Nanobody variants against a Bacteroidota DUF721 domain-containing protein

The target was a DUF721 domain-containing protein from Bacteroidota.

Target sequence: MRRQKAVLLGDLFGEFLKSEGLEQGIKRMEVFEAWDTTVGVRITELTSEKFFKDGRLYCKISSSVARTQLFTQRLEIIKKINDIMGSKIVKEIIFK

Starting nanobody sequence: EVQLVESGGGVVQPGGSLRLSCAASGFTFSKYMMSWVRQAPGKGPEWVSSISDPGGLTLYADSVKGRFTISRDNSKNTLYLQMNSLRPEDTALYYCARDKPGAERSGRGDYYDHSSQGTLVTVSS

Predicted structure:
């Protein structure tokens, strides 16, 4: 009885932590989809890698001409992504 | 049904200007990213420019940046391409296209779900 109760609390806490990790993963994927929607299919094709951590969206852009244009317009891109997300989750974009 | 109808093509001297228009119907125009694409004789399609919904983000191919300006008037469901300082290598069939929604990720060659038939632009002396 005592061990079963302690195990049940530990199980519930573990399930909560898994749920928190899944929610963060879902939000990360939603940010990536918001990038694709914002920049369009052509630029999405040129975006070879995406990573999101601590409000920073890292994008590897295979064309230097495209990368320069996106960098110049990064504040508009951030605004559009956050409008899609419904919150100010992206704080900056780092172009590689 | 989705329809895209372009106009404004023609023959122009090098250094000249043309303005292309693309009238859209059958969809909520203001919710789609739109693009201009061109195809020169004997060449494959070349992306020229894109403009976001509702129009705050514009992107250009290196070959036209600084000479071409994409714009849209969402109240008229019309996409535009202002082409300045035209060169013989700009000679092509120009068409407008509706970008696929961002949820569809596949896609080399699968960028657009609808396109117009095209208007010929010829730049020659």

Every structure and binding outcome described here was computed rather than measured.

Trial 1, Met33→Tyr + Asp53→Trp + Gly102→Pro, was a predicted gain. Tyr33 kept methionine's contacts with target Val39 and Gly40, reached Thr38 and hydrogen-bonded to the Val39 backbone. Gly102 had only grazed target Thr37, whereas the proline ring lay against Asp36, Thr37, Gly40, Val41 and Thr44. Trp53 preserved a backbone hydrogen bond to target Lys80. Elsewhere, binder Gly109 gained a backbone hydrogen bond to target Glu45, and binder Leu57 left Thr38. The broader packing probably helped, though no substitution could be credited alone. All three were carried forward into the parent sequence, the best design so far.

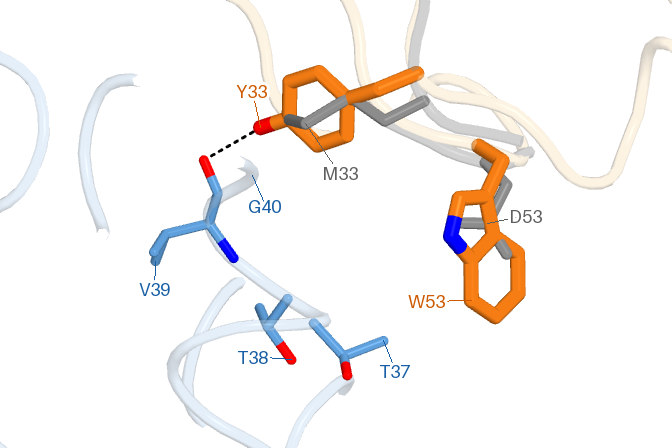
Met33→Tyr and Asp53→Trp near target Thr37 to Gly40, with old side chains in gray, new ones in orange and target residues in blue. Only one of the repeated predictions is pictured each time, with dashes for its possible hydrogen bonds; the text counts only contacts that most of the models share.

Trial 2, Thr58→Asn + Leu59→Tyr + Lys100→Gln, was computed to be strongly unfavorable and was dropped. In the parent sequence, the Thr58 backbone hydrogen-bonded to target Gln73, Leu59 rested on target Ile43, and Lys100 brushed target Val41. The variant could not be placed reliably, so its new contacts were unknown.

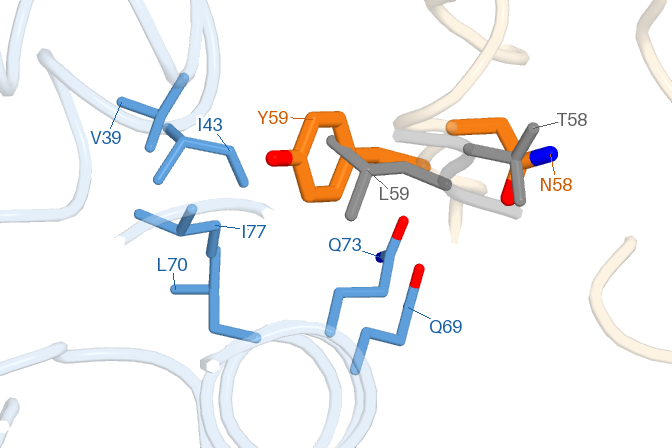
Leu59→Tyr and Thr58→Asn, with target Ile43, Gln69 and Gln73 among the surrounding residues.

Trial 3, Ala103→Gly, gave a poorer predicted binder, and alanine stayed. Neither residue touched the target consistently, so contacts did not explain the result. Glycine may have loosened the loop carrying binder Pro102.

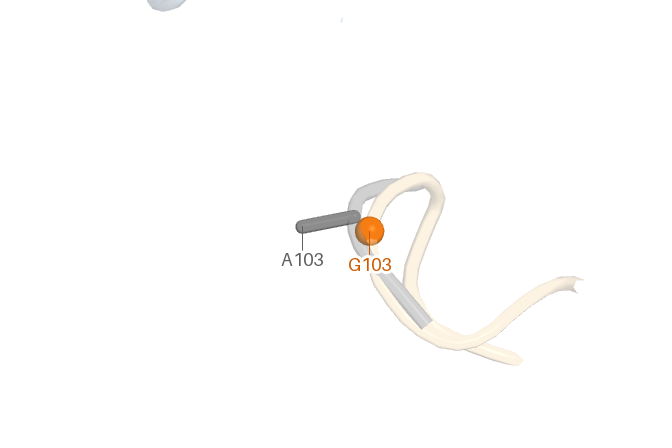
Ala103→Gly, with no target residue near enough to be drawn.

Trial 4, Leu59→Asn, was a large predicted loss and was rejected. Leucine had made a hydrophobic contact with target Ile43, and the polar replacement gave no dependable model of the complex. An amide was probably a poor partner for that nonpolar side chain.

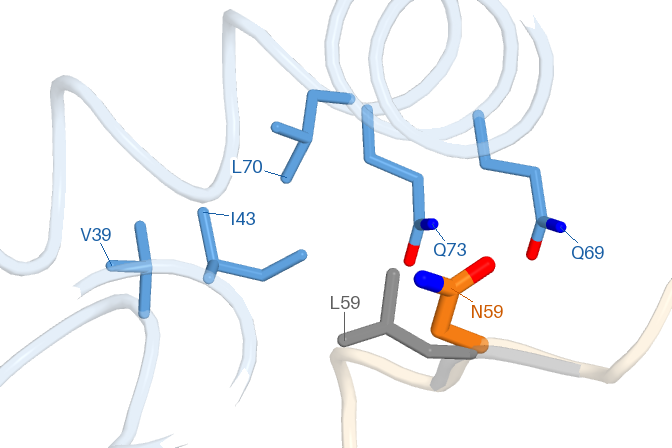
Leu59→Asn overlaid on the parent pose, near target Val39, Ile43 and Leu70.

Trial 5, Tyr33→Leu + Leu57→Asn + Lys100→Tyr, was predicted to be severely damaging and was discarded. It removed the tyrosine bonded to the target Val39 backbone, put a polar group where leucine had met target Gln73 and Ile77, and introduced a ring where lysine had skimmed target Val41. No convincing binding mode emerged, and the effects could not be separated.

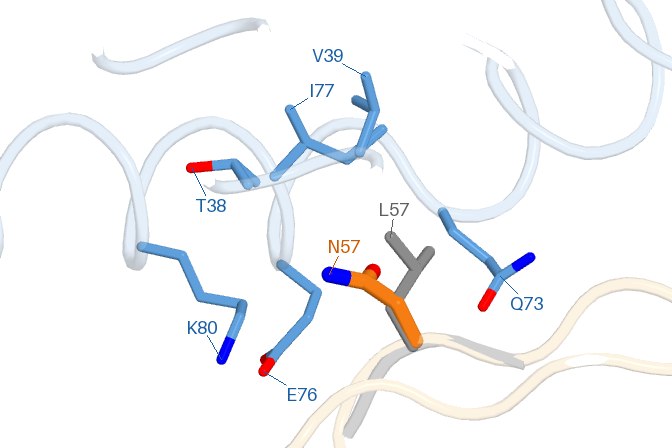
Leu57→Asn overlaid on the parent pose, near target Thr38, Gln73 and Ile77.

Trial 6, Tyr33→Leu + Asp99→Trp + Arg105→Asn, produced a much poorer predicted binder, leaving the parent sequence unchanged. Besides replacing Tyr33, it altered binder Asp99, which had sat against target Val41, and binder Arg105, which had lightly touched Val41, Thr44 and Glu45. Tryptophan may have been too bulky there, but the variant's placement was too uncertain to tell.

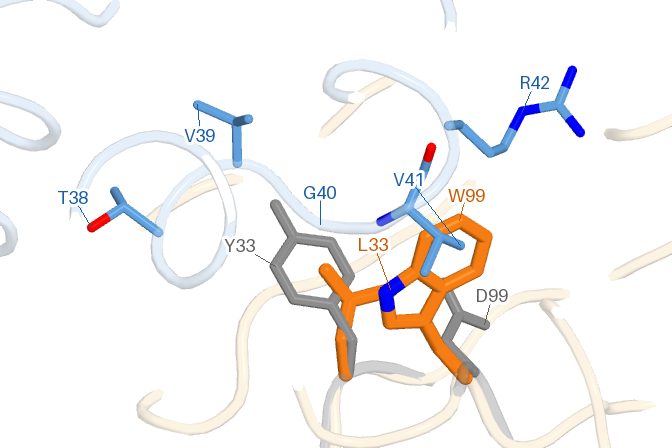
Tyr33→Leu and Asp99→Trp overlaid on the parent pose, beside target Thr38 to Arg42.

Trial 7, Pro54→Ile, was computed to be highly unfavorable and was not kept. Proline had made only glancing contact with target Lys80, too little to explain why the variant lacked a reliable pose. A branched, nonpolar residue may have suited neither the loop's shape nor the charged surface opposite.

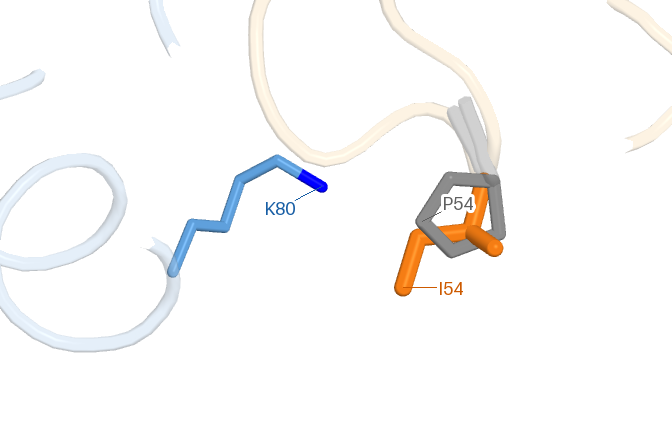
Pro54→Ile overlaid on the parent pose, beside target Lys80.

Trial 8, Pro54→Glu, was predicted to be tolerated, with no clear change, and was not adopted. Glu54 formed a salt bridge with target Lys80 but also approached the like-charged target Glu76. Binder Trp53 gained contact with target Thr37 and lost its backbone hydrogen bond to Lys80. These effects may have roughly canceled.

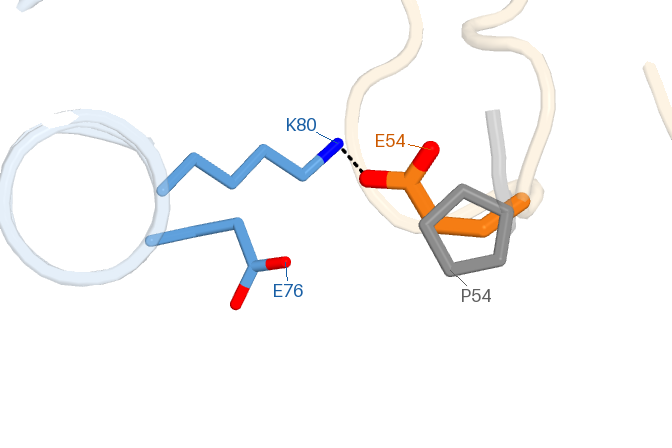
Pro54→Glu with target Glu76 and Lys80.

Trial 9, Pro102→Phe, brought a large predicted loss, so proline remained. Phenylalanine still reached target Asp36 and Thr44 but gave up Thr37, Gly40 and Val41. The compact proline ring apparently fitted the surface around target Gly40 better than a projecting aromatic group, and it may also have stiffened the loop.

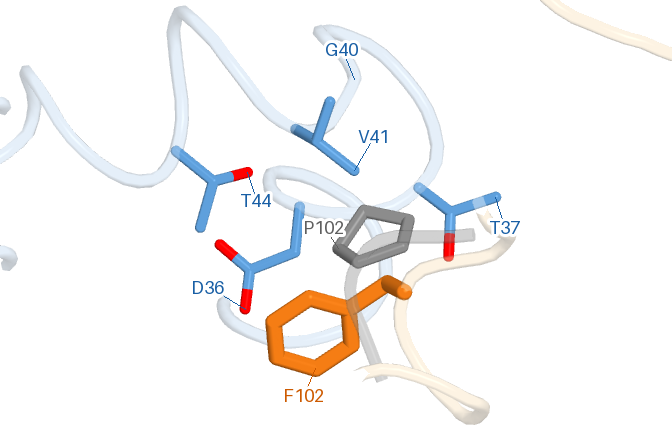
Pro102→Phe with target Asp36, Thr37, Gly40, Val41 and Thr44.

Trial 10, Leu57→Asp, was predicted to be very damaging and was set aside. Leucine had leaned on Gln73 and Ile77 along a target helix, whereas the variant had no trustworthy placement. Burying a carboxylate against isoleucine would probably cost favorable interactions with water while also sacrificing hydrophobic packing.

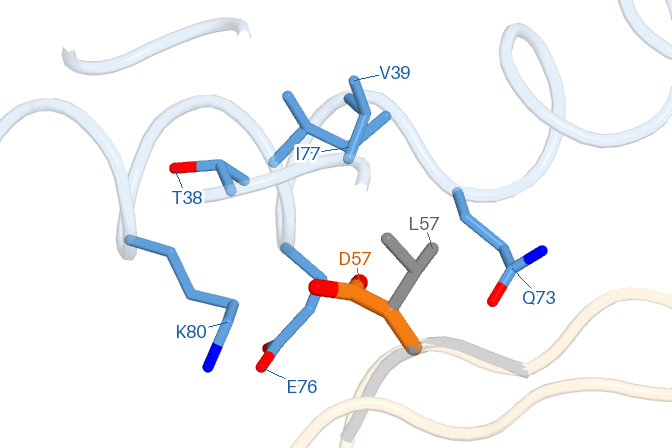
Leu57→Asp overlaid on the parent pose, near target Gln73, Glu76 and Ile77.

Trial 11, Tyr33→Glu, yielded a far poorer predicted binder, and tyrosine was retained. Close packing on target Thr38 to Gly40 and the bond to the Val39 backbone gave way to faint contact with Val39 to Val41. Binder Pro102 also lost target Gly40 and Thr44, and binder Arg108 no longer lay against target Glu45. A charged side chain seemed ill suited to this largely nonpolar patch.

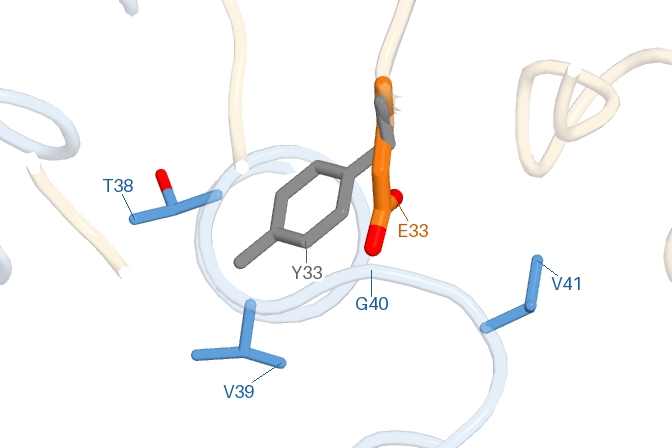
Tyr33→Glu with target Thr38, Val39, Gly40 and Val41.

Trial 12, Tyr33→Met + Ala103→Gly + Glu104→Arg, was computed to be about neutral, and the parent sequence stood. Met33 covered target Val39 and Gly40 but lacked tyrosine's hydrogen bond and Thr38 contact. Binder Leu57 picked up target Thr38, while binder Pro102 lost Gly40 and Thr44. Binder positions 103 and 104 made no lasting contact before or after. Since Ala103→Gly alone had been unfavorable, another substitution may have compensated, but the contacts did not show how.

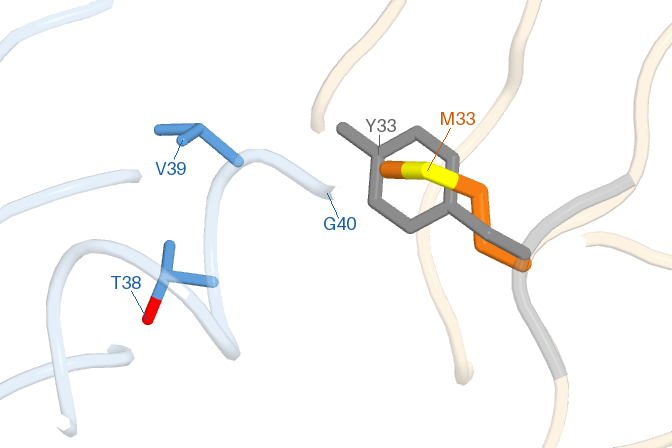
Tyr33→Met with target Thr38, Val39 and Gly40.

Trial 13, Pro54→Asp, was predicted to be strongly advantageous and entered the parent sequence. Where proline had hardly met target Lys80, aspartate formed a salt bridge, despite lying near target Glu76. Binder Trp53 exchanged its backbone hydrogen bond to Lys80 for packing against target Thr37, Thr38 and Lys80. Glutamate had made the same salt bridge without benefit, so charge alone was not the explanation. The shorter side chain may have let the neighboring tryptophan settle more closely.

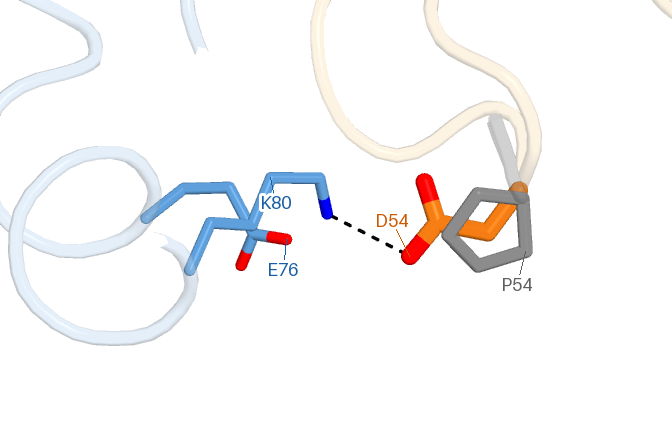
Pro54→Asp with target Glu76 and Lys80.

Trial 14, Asp99→Arg, was a steep predicted loss and went no further. Aspartate had rested against target Val41, and with arginine no credible complex was obtained. The longer, positive side chain may have crowded the site or been repelled by target Arg42.

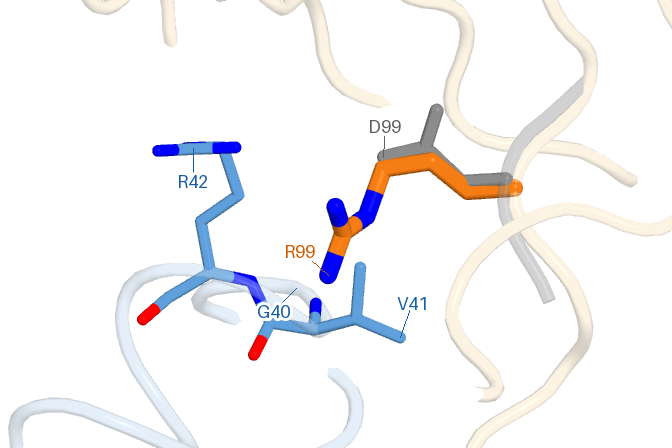
Asp99→Arg overlaid on the parent pose, beside target Gly40, Val41 and Arg42.

Trial 15, Tyr33→Met + Leu57→His + Lys100→Glu, was computed to be very unfavorable and was rejected. In the parent sequence, Tyr33 now hydrogen-bonded to the backbones of target Thr38 and Val39, Leu57 nestled among target Thr38, Gln73, Glu76, Ile77 and Lys80, and Lys100 grazed target Val41. The variant found no well-defined pose. Met33 had been tolerated in another combination, which cast some suspicion on the histidine or the charge reversal, though neither was tested alone.

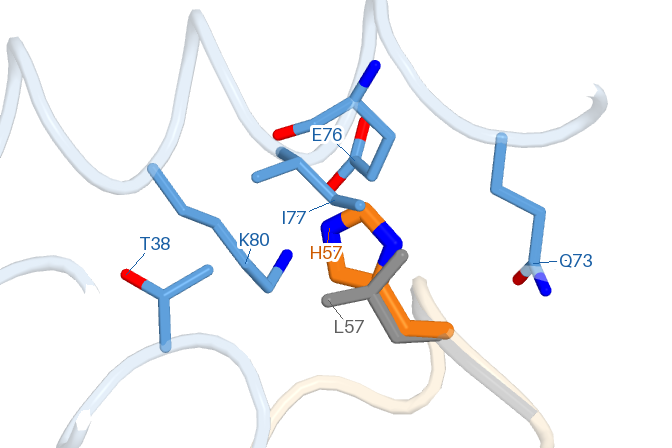
Leu57→His overlaid on the parent pose, among target Thr38, Gln73, Glu76, Ile77 and Lys80.

Trial 16, Ser50→Gly, made a poorer predicted binder, so serine stayed. A slight contact with target Arg42 vanished and the interface shifted. Binder Tyr33 lost its bond to the target Thr38 backbone, and binder Leu57 traded target Glu76 and Lys80 for Val39. Binder Ser52 and Leu59 gained target Lys80 and Leu70, respectively. Serine may have mattered mainly by keeping other binder residues aligned.

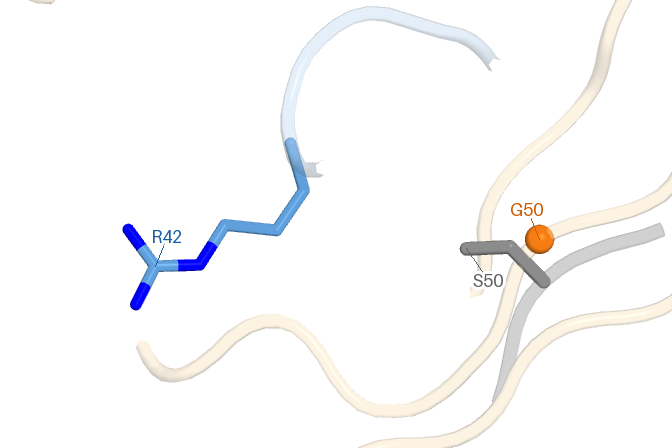
Ser50→Gly with target Arg42.

Trial 17, Tyr33→Ser, was predicted to be highly damaging and was not carried forward. Serine kept none of tyrosine's contacts with target Thr38 to Gly40. Binder Leu57 also withdrew from target Glu76 and Lys80, and binder Asp99 from target Val41. Although it also carried a hydroxyl, serine was probably too short to span the gap.

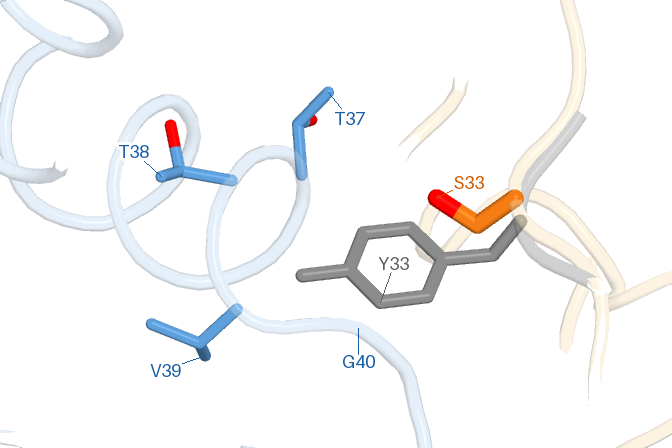
Tyr33→Ser with target Thr37, Thr38, Val39 and Gly40.

The best design overall came from trial 13 and carried Met33→Tyr + Asp53→Trp + Pro54→Asp + Gly102→Pro. It was a far better predicted binder than the start, with a confidently modeled interface.

Final sequence: EVQLVESGGGVVQPGGSLRLSCAASGFTFSKYYMSWVRQAPGKGPEWVSSISWDGGLTLYADSVKGRFTISRDNSKNTLYLQMNSLRPEDTALYYCARDKPPAERSGRGDYYDHSSQGTLVTVSS

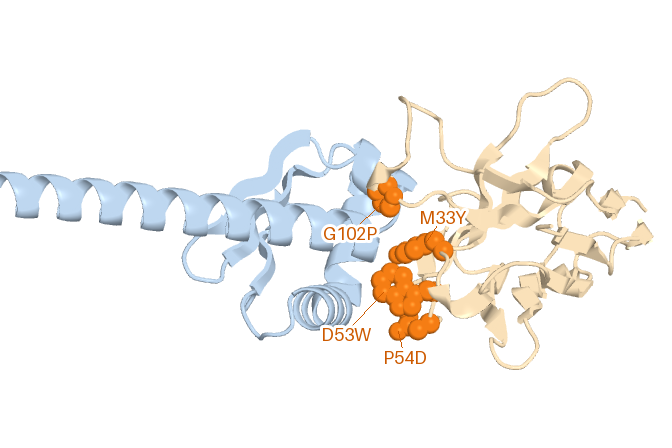
The whole final complex, with the target in pale blue, the binder in pale orange and side chains that differ from the start as orange spheres.

The predictions favored a binder that closely covered target Asp36 to Glu45 and the helical surface from Val65 to Lys80. Binder position 33 needed a long, uncharged side chain over target Val39 and Gly40, with tyrosine adding hydrogen bonds to the target backbone. Compact proline suited position 102, and hydrophobic leucines at 57 and 59 suited target Ile77 and Ile43. A short acid at 54, beside Trp53, was the preferred partner for target Lys80, and aspartate was preferred to arginine at 99. Binder Trp47, Arg108 and Tyr111, around target Arg42 and Glu45, and binder Tyr60, Asp62 and Lys65, around target Val65 and Gln69, also lined the interface but were never varied. The predictions argued against small or acidic residues at binder position 33, polar replacements for either leucine, isoleucine at 54, a large aromatic at 102, and glycine at 50 or, on its own, at 103.